Side-chain replacements in a nanobody against a DUF2835 protein

An arginine on one strand of the target, a DUF2835 domain-containing protein from Pseudoalteromonas, distinguished the binding site by forming a salt bridge with CDR3 of the starting nanobody. All structures and binding outcomes described here were computed, and none was measured.

Target sequence: MQEYYFYMDLSHEQCMAYYHGHVEFIQVIEDGGKRIRFPAHHIRRHVSTLGVRGRFRLLLDENNRFVALEKVV

Starting nanobody: EVQLVESGGGLVQPGGSLTLSCAASGSTFSLLTMAWYRQAPGKKRELVAGITSSGVPFYMDSVKGRFTISRDNAKNSVYLQMNSLRAEDTAVYYCAAVDPLSTGLDYWGQGTLVTVSS

Here is the predicted structure of the unmutated complex.
Amino acid sequence: MQEYYFYMDLSHEQCMAYYHGHVEFIQVIEDGGKRIRFPAHHIRRHVSTLGVRGRFRLLLDENNRFVALEKVV
Amino acid sequence: EVQLVESGGGLVQPGGSLTLSCAASGSTFSLLTMAWYRQAPGKKRELVAGITSSGVPFYMDSVKGRFTISRDNAKNSVYLQMNSLRAEDTAVYYCAAVDPLSTGLDYWGQGTLVTVSS
């Protein structure tokens, strides 16, 4: 199990690019400075009227498969 | 595509201050996460500071309280104010950009040397 922490700051308009099928992956810089990618559809449950904003934790298994994307208060 | 050009590096005494600038070309600067990385000889490149598109900064622990990252979207520029410099801050500093909605483009500047020495 691998954990990555990062800030995400996507406007509502940027989220609309996902809904229109233009975006397959989200790319972020995690706390250790590594750029990581995860399938964009996982942001769906986190979209608000302000877009997707806040601090997040990404969990991957040992094969780099998606386990969870969780907002951290 | 985005092109990044760093400036402001130089020789500075311990305890001194220096401001790095990174000018970006491209129409999407306001959508990018910008960051500064550094690499000392014989060491891995490490994150120094980053700033989200809306201006939320984040820092490595070793520079918190000494360095401040900022951005000016009207000028397509990102800045790193470095105060209370120490010898261990000596490195080549690189500007980097990440588009959260694009996977094809990792952009890095050519680097600017910062030397902290008596």

Residues are numbered sequentially along each chain, not by an antibody scheme. Each round made one replacement in the parent sequence, the best binder up to that point.

Round 1. The replacement was F to H at position 58 in CDR2, where phenylalanine lay against target Y7 and I29. Predicted affinity was essentially unaltered. Histidine instead met target D31 and hydrogen-bonded to its backbone, while binder T52 reached target Y7 and binder M60 reached target G32. These gains may have offset the lost aromatic packing.

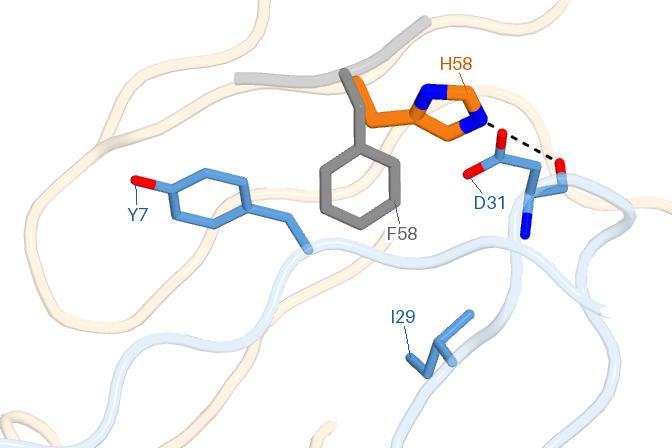
F to H at position 58, with the old side chain in gray, the new one in orange and target Y7, I29 and D31 in blue. Only one of the repeated predictions is pictured each time, with dashes for its possible hydrogen bonds; some don't hold up in repeat predictions, and the text doesn't count them.

Round 2. S to F at position 54 replaced a CDR2 serine that hydrogen-bonded to target D9 through both backbone and side chain. The modelled effect on binding was neutral. The ring rested against target D9 and R53, possibly compensating for the lost bonds.

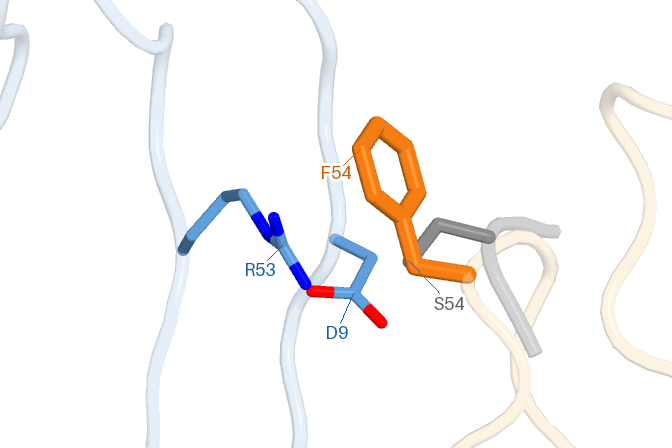
S to F at position 54, with target D9 and R53.

Round 3. T to I at position 52 removed the hydroxyl of a CDR2 residue that contacted and hydrogen-bonded to target D9. This was predicted to be neutral for binding. Isoleucine lay against target Y7, binder T33 met target I29, and binder S54 traded its backbone bond to target D9 for packing. Nonpolar contact apparently could stand in for polar contact here.

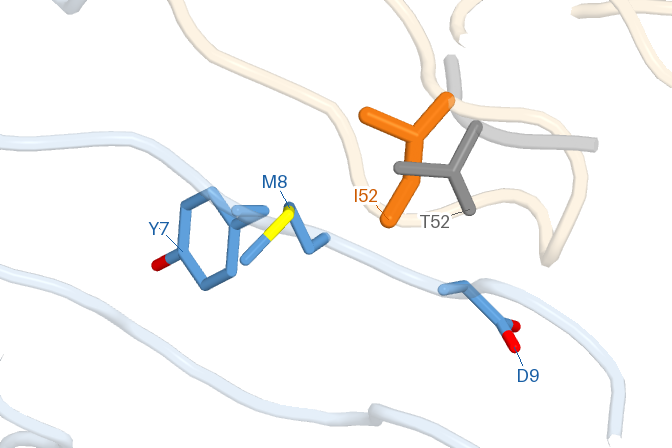
T to I at position 52, with target Y7, M8 and D9.

Round 4. T to V at position 33 altered a CDR1 residue that grazed target I29. In the prediction, this binder performed like the parent sequence. The similarly shaped valine made the same marginal contact, suggesting that the hydroxyl contributed little.

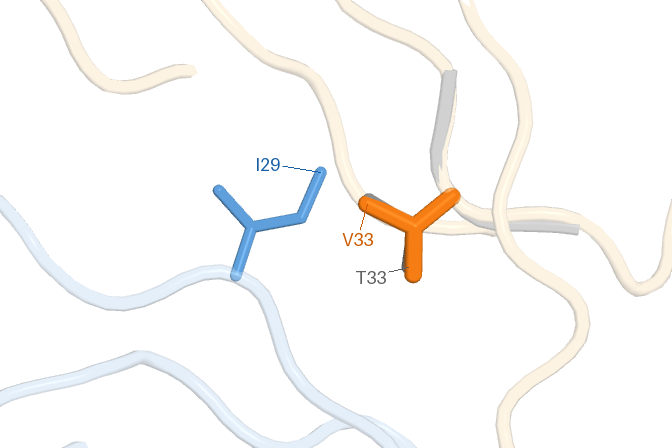
T to V at position 33, with target I29.

Round 5. P to L at position 100 replaced a CDR3 proline that sat against target L10 and shared a backbone hydrogen bond with target Q27. The model indicated a weaker interface. The binder could not be placed reliably, so its new contacts were unknown. Proline restricts backbone rotation and may have held the loop in shape for pairing with the target strand.

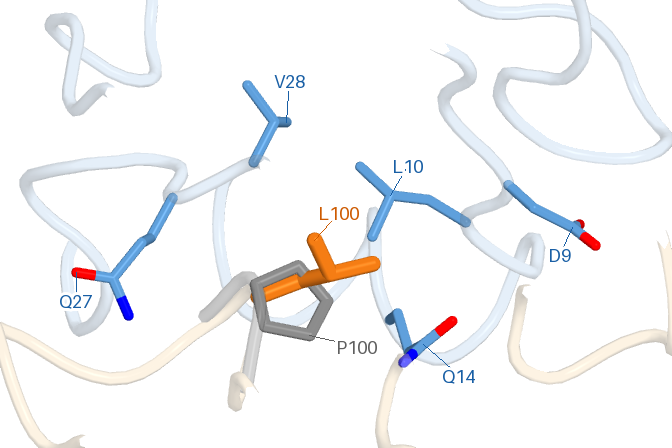
P to L at position 100, with target D9, L10, Q14, Q27 and V28.

Round 6. Y to W at position 107 enlarged a CDR3 residue that had no consistent contact with the target. Predicted affinity stayed about the same. Tryptophan also made no lasting contact, which probably explained the tolerance, although binder L105 gained a backbone hydrogen bond to target Q27.

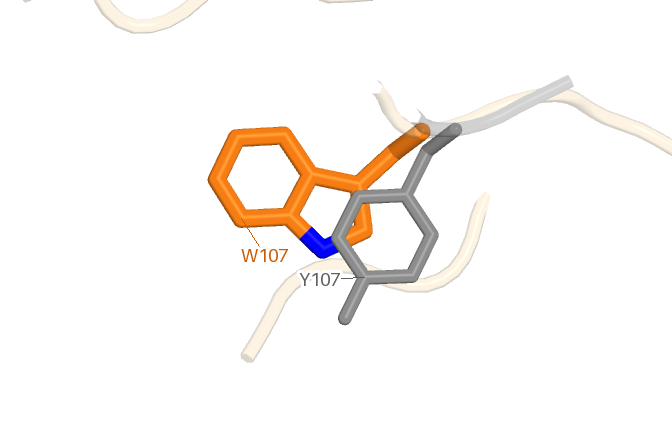
Y to W at position 107, with no target residue near enough to draw.

Round 7. L to Y at position 105 changed another CDR3 residue lacking a persistent target partner. Judged against the parent sequence, the computed effect was neutral. Tyrosine brushed target Q27 and R35, probably too lightly to help, and binder S102 lost its backbone bond to target Q27.

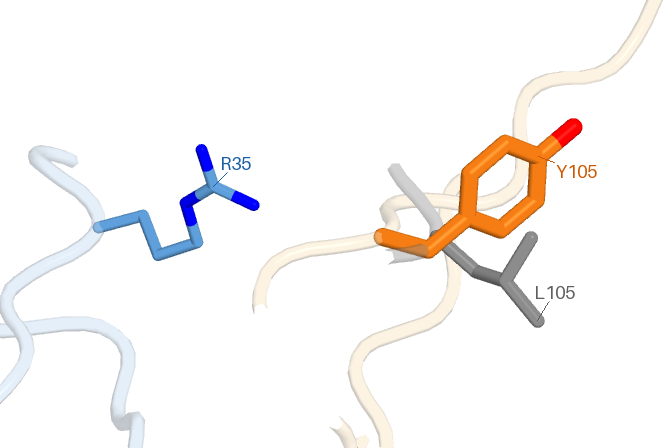
L to Y at position 105, with target R35.

Round 8. L to I at position 101 moved the branch point of a CDR3 side chain nestled against target L10, Q14 and V23. The replacement was predicted to benefit binding and was the first carried into the parent sequence. Isoleucine kept target Q14 and V23 but lost L10, so the contacts alone did not explain the gain. Branching nearer the backbone may have steadied the loop.

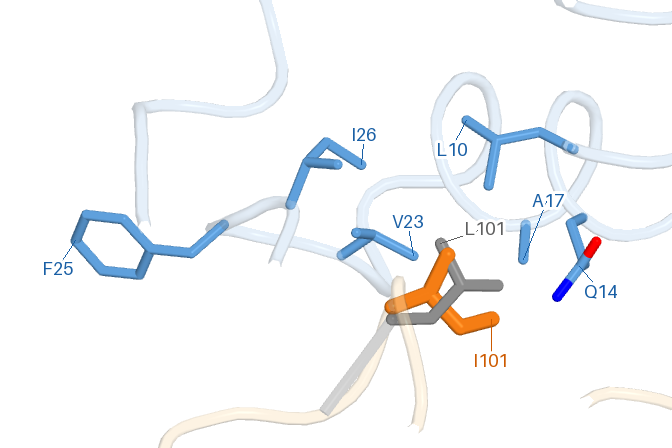
L to I at position 101, with target residues including L10, Q14 and V23.

Round 9. V to M at position 98 lengthened a CDR3 side chain that rested on target Q27 and I29. This binder underperformed the parent sequence in the prediction. Methionine touched target V28 and I29 but no longer Q27. A compact side chain probably fitted this strand better than a long, flexible one.

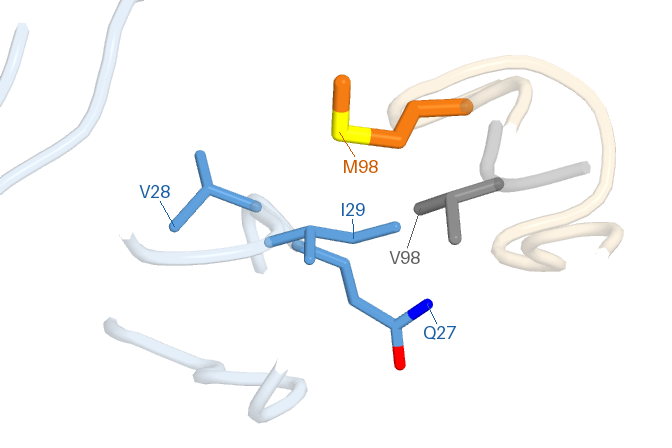
V to M at position 98, with target Q27, V28 and I29.

Round 10. F to H at position 58 was repeated in the binder carrying I101, again removing a ring that contacted target Y7 and I29. The modelled interface remained about as strong. Histidine again touched target D31 and bonded to its backbone, and binder T52 met target Y7, consistent with an even exchange.

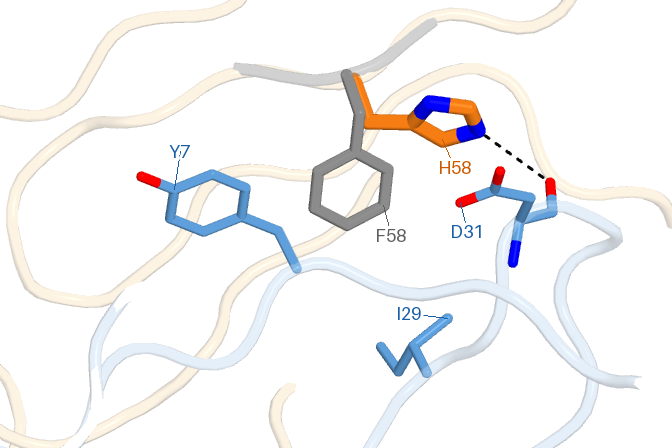
F to H at position 58, with target Y7, I29 and D31.

Round 11. S to V at position 54 again replaced the CDR2 serine hydrogen-bonded to target D9. Predicted affinity was compromised. Valine touched target D9 without bonding to it. Phenylalanine, in the earlier parent sequence, had also lost the bonds but had reached target R53, so valine may have been too short to compensate.

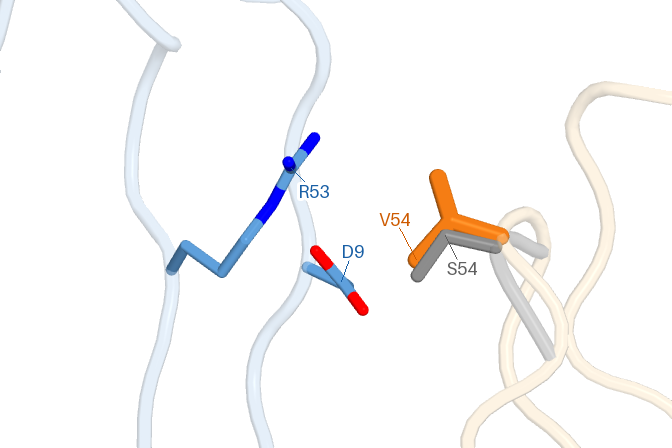
S to V at position 54, with target D9 and R53.

Round 12. T to S at position 52 removed a methyl group from the CDR2 threonine that touched and bonded to target D9. The computed effect was a reduction in binding. Serine kept those contacts and met target Y7, but binder F58 lost its contact with that tyrosine. Together with the tolerated isoleucine, this suggested that branched bulk mattered more than the hydroxyl.

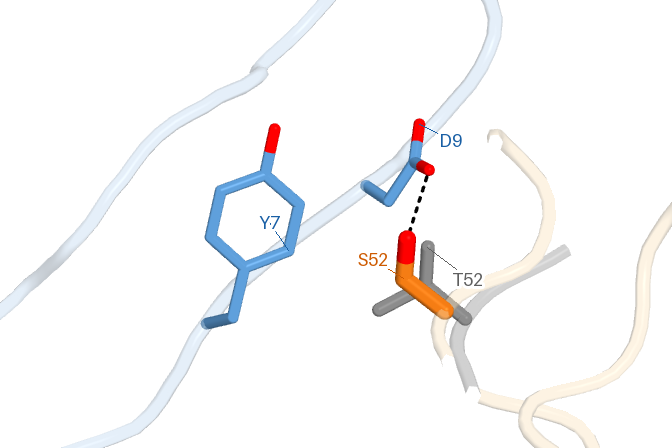
T to S at position 52, with target Y7 and D9.

Round 13. L to Q at position 105 put a polar amide in CDR3 where leucine now skimmed target Q27. It was predicted to be neutral for binding. Glutamine made only glancing contact with target Q27, R35 and R37. As with tyrosine, the side chain seemed too peripheral to matter.

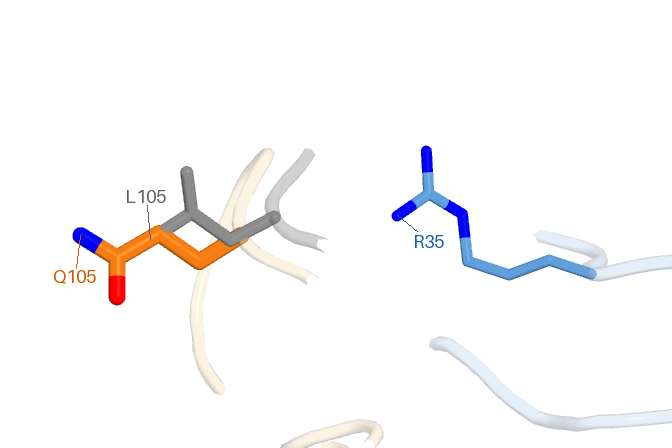
L to Q at position 105, with target R35.

Round 14. S to T at position 53 added a methyl group to a CDR2 residue that, in this parent sequence, only grazed target D9. The resulting binder was predicted to underperform the parent sequence. Threonine hydrogen-bonded to the backbone of target D9, so the contacts did not account for the decline.

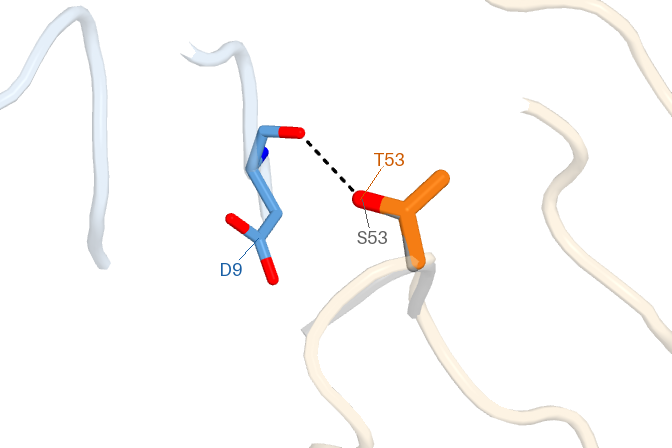
S to T at position 53, with target D9.

Round 15. T to D at position 103 introduced a negative charge in CDR3, where threonine lightly touched target F25, Q27 and R37. The model indicated a much stronger interface, and the replacement joined the parent sequence. Aspartate itself only brushed target Q27 and R37, but the binder shifted on the target. Binder framework residue Y37 exchanged its hydrogen bond to the backbone of target G33 for bonds to the backbone of I29 and E30, and settled against I29. Binder L47 left target G33, and binder T52 lost its bond to target D9. Attraction to nearby target arginines may have favored the new placement, although the aspartate formed no salt bridge.

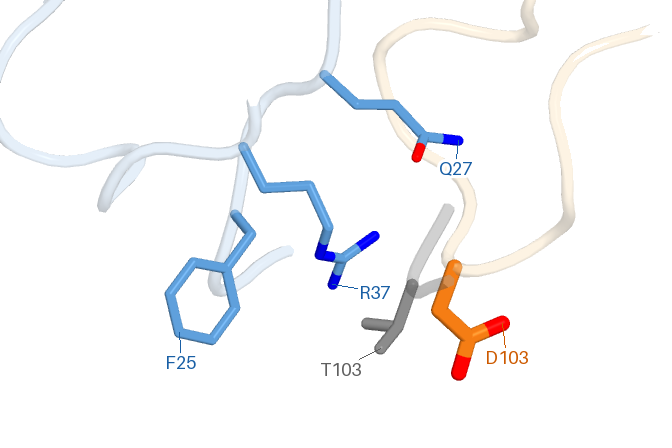
T to D at position 103, with target F25, Q27 and R37.

Round 16. L to E at position 31 placed an acid at a CDR1 site with no stable target contact. Predicted affinity was severely compromised. Glutamate also lacked a stable partner, yet binder V98 lost target V28 and binder S102 lost a hydrogen bond to target Q27. Meanwhile binder Y37 met target G32, and binder T52 and S54 bonded to target D9. The cause was unclear, though an indirect disturbance of CDR3 was possible.

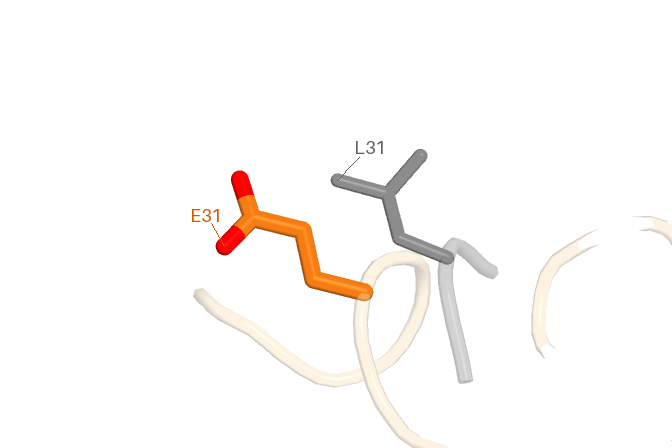
L to E at position 31, with no target residue near enough to draw.

Round 17. D to E at position 106 lengthened the CDR3 acid that lay against target I29 and R35 and formed the salt bridge with R35. The modelled effect was a large reduction in binding. Glutamate still touched target R35 but lost the bridge and the I29 contact. Binder L47 lost target Y7, and hydrogen bonds from binder S102 to target Q27 and from binder G104 to target R35 disappeared. Because the charge was unchanged, the pairing probably depended on aspartate's shorter reach.

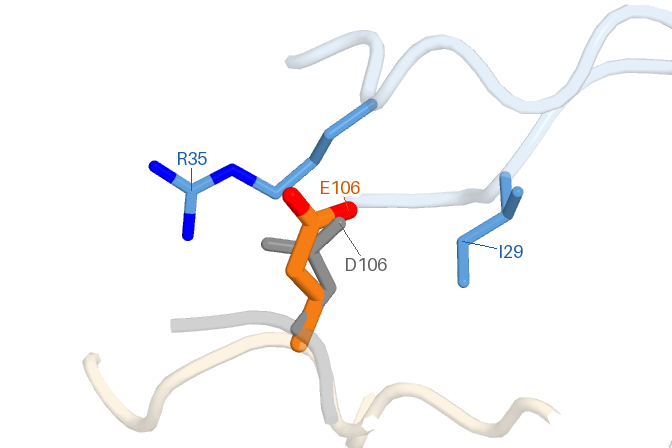
D to E at position 106, with target I29 and R35.

The best design carried L to I at position 101 and T to D at position 103. It was predicted to bind far better than the starting nanobody, with a confidently modelled interface.

Final nanobody: EVQLVESGGGLVQPGGSLTLSCAASGSTFSLLTMAWYRQAPGKKRELVAGITSSGVPFYMDSVKGRFTISRDNAKNSVYLQMNSLRAEDTAVYYCAAVDPISDGLDYWGQGTLVTVSS

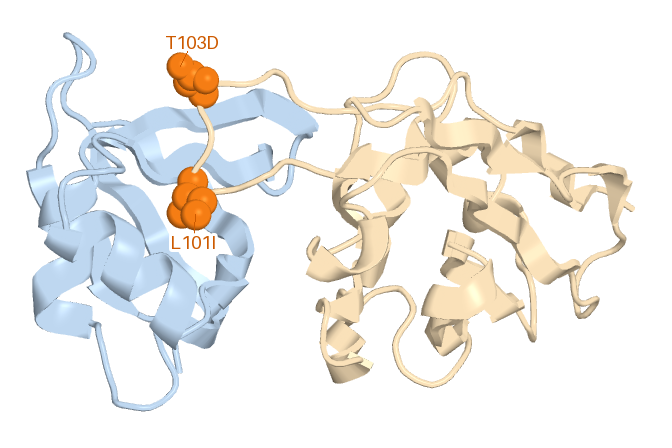
The final complex, with the target in pale blue, the binder in pale orange and the side chains that differ from the start as orange spheres.

The predictions favored a binder whose CDR3 followed the target strand from Q27 to I29 and engaged target R35. In the binder, this meant compact valine at 98, proline at 100, isoleucine at 101 and aspartates at 103 and 106, with framework Y37, L47 and W108 extending the contact surface. Near target Y7 and D9, the predictions favored a CDR2 with a branched residue at 52, serine at 53, serine or phenylalanine at 54, and phenylalanine or histidine at 58. Binder positions 33, 105 and 107 tolerated the replacements tried, although these and the CDR2 alternatives were tested only before the binder shifted. The replacements predicted most worth avoiding were glutamate at 31 or 106, followed by methionine at 98, leucine at 100, serine at 52, threonine at 53 and valine at 54.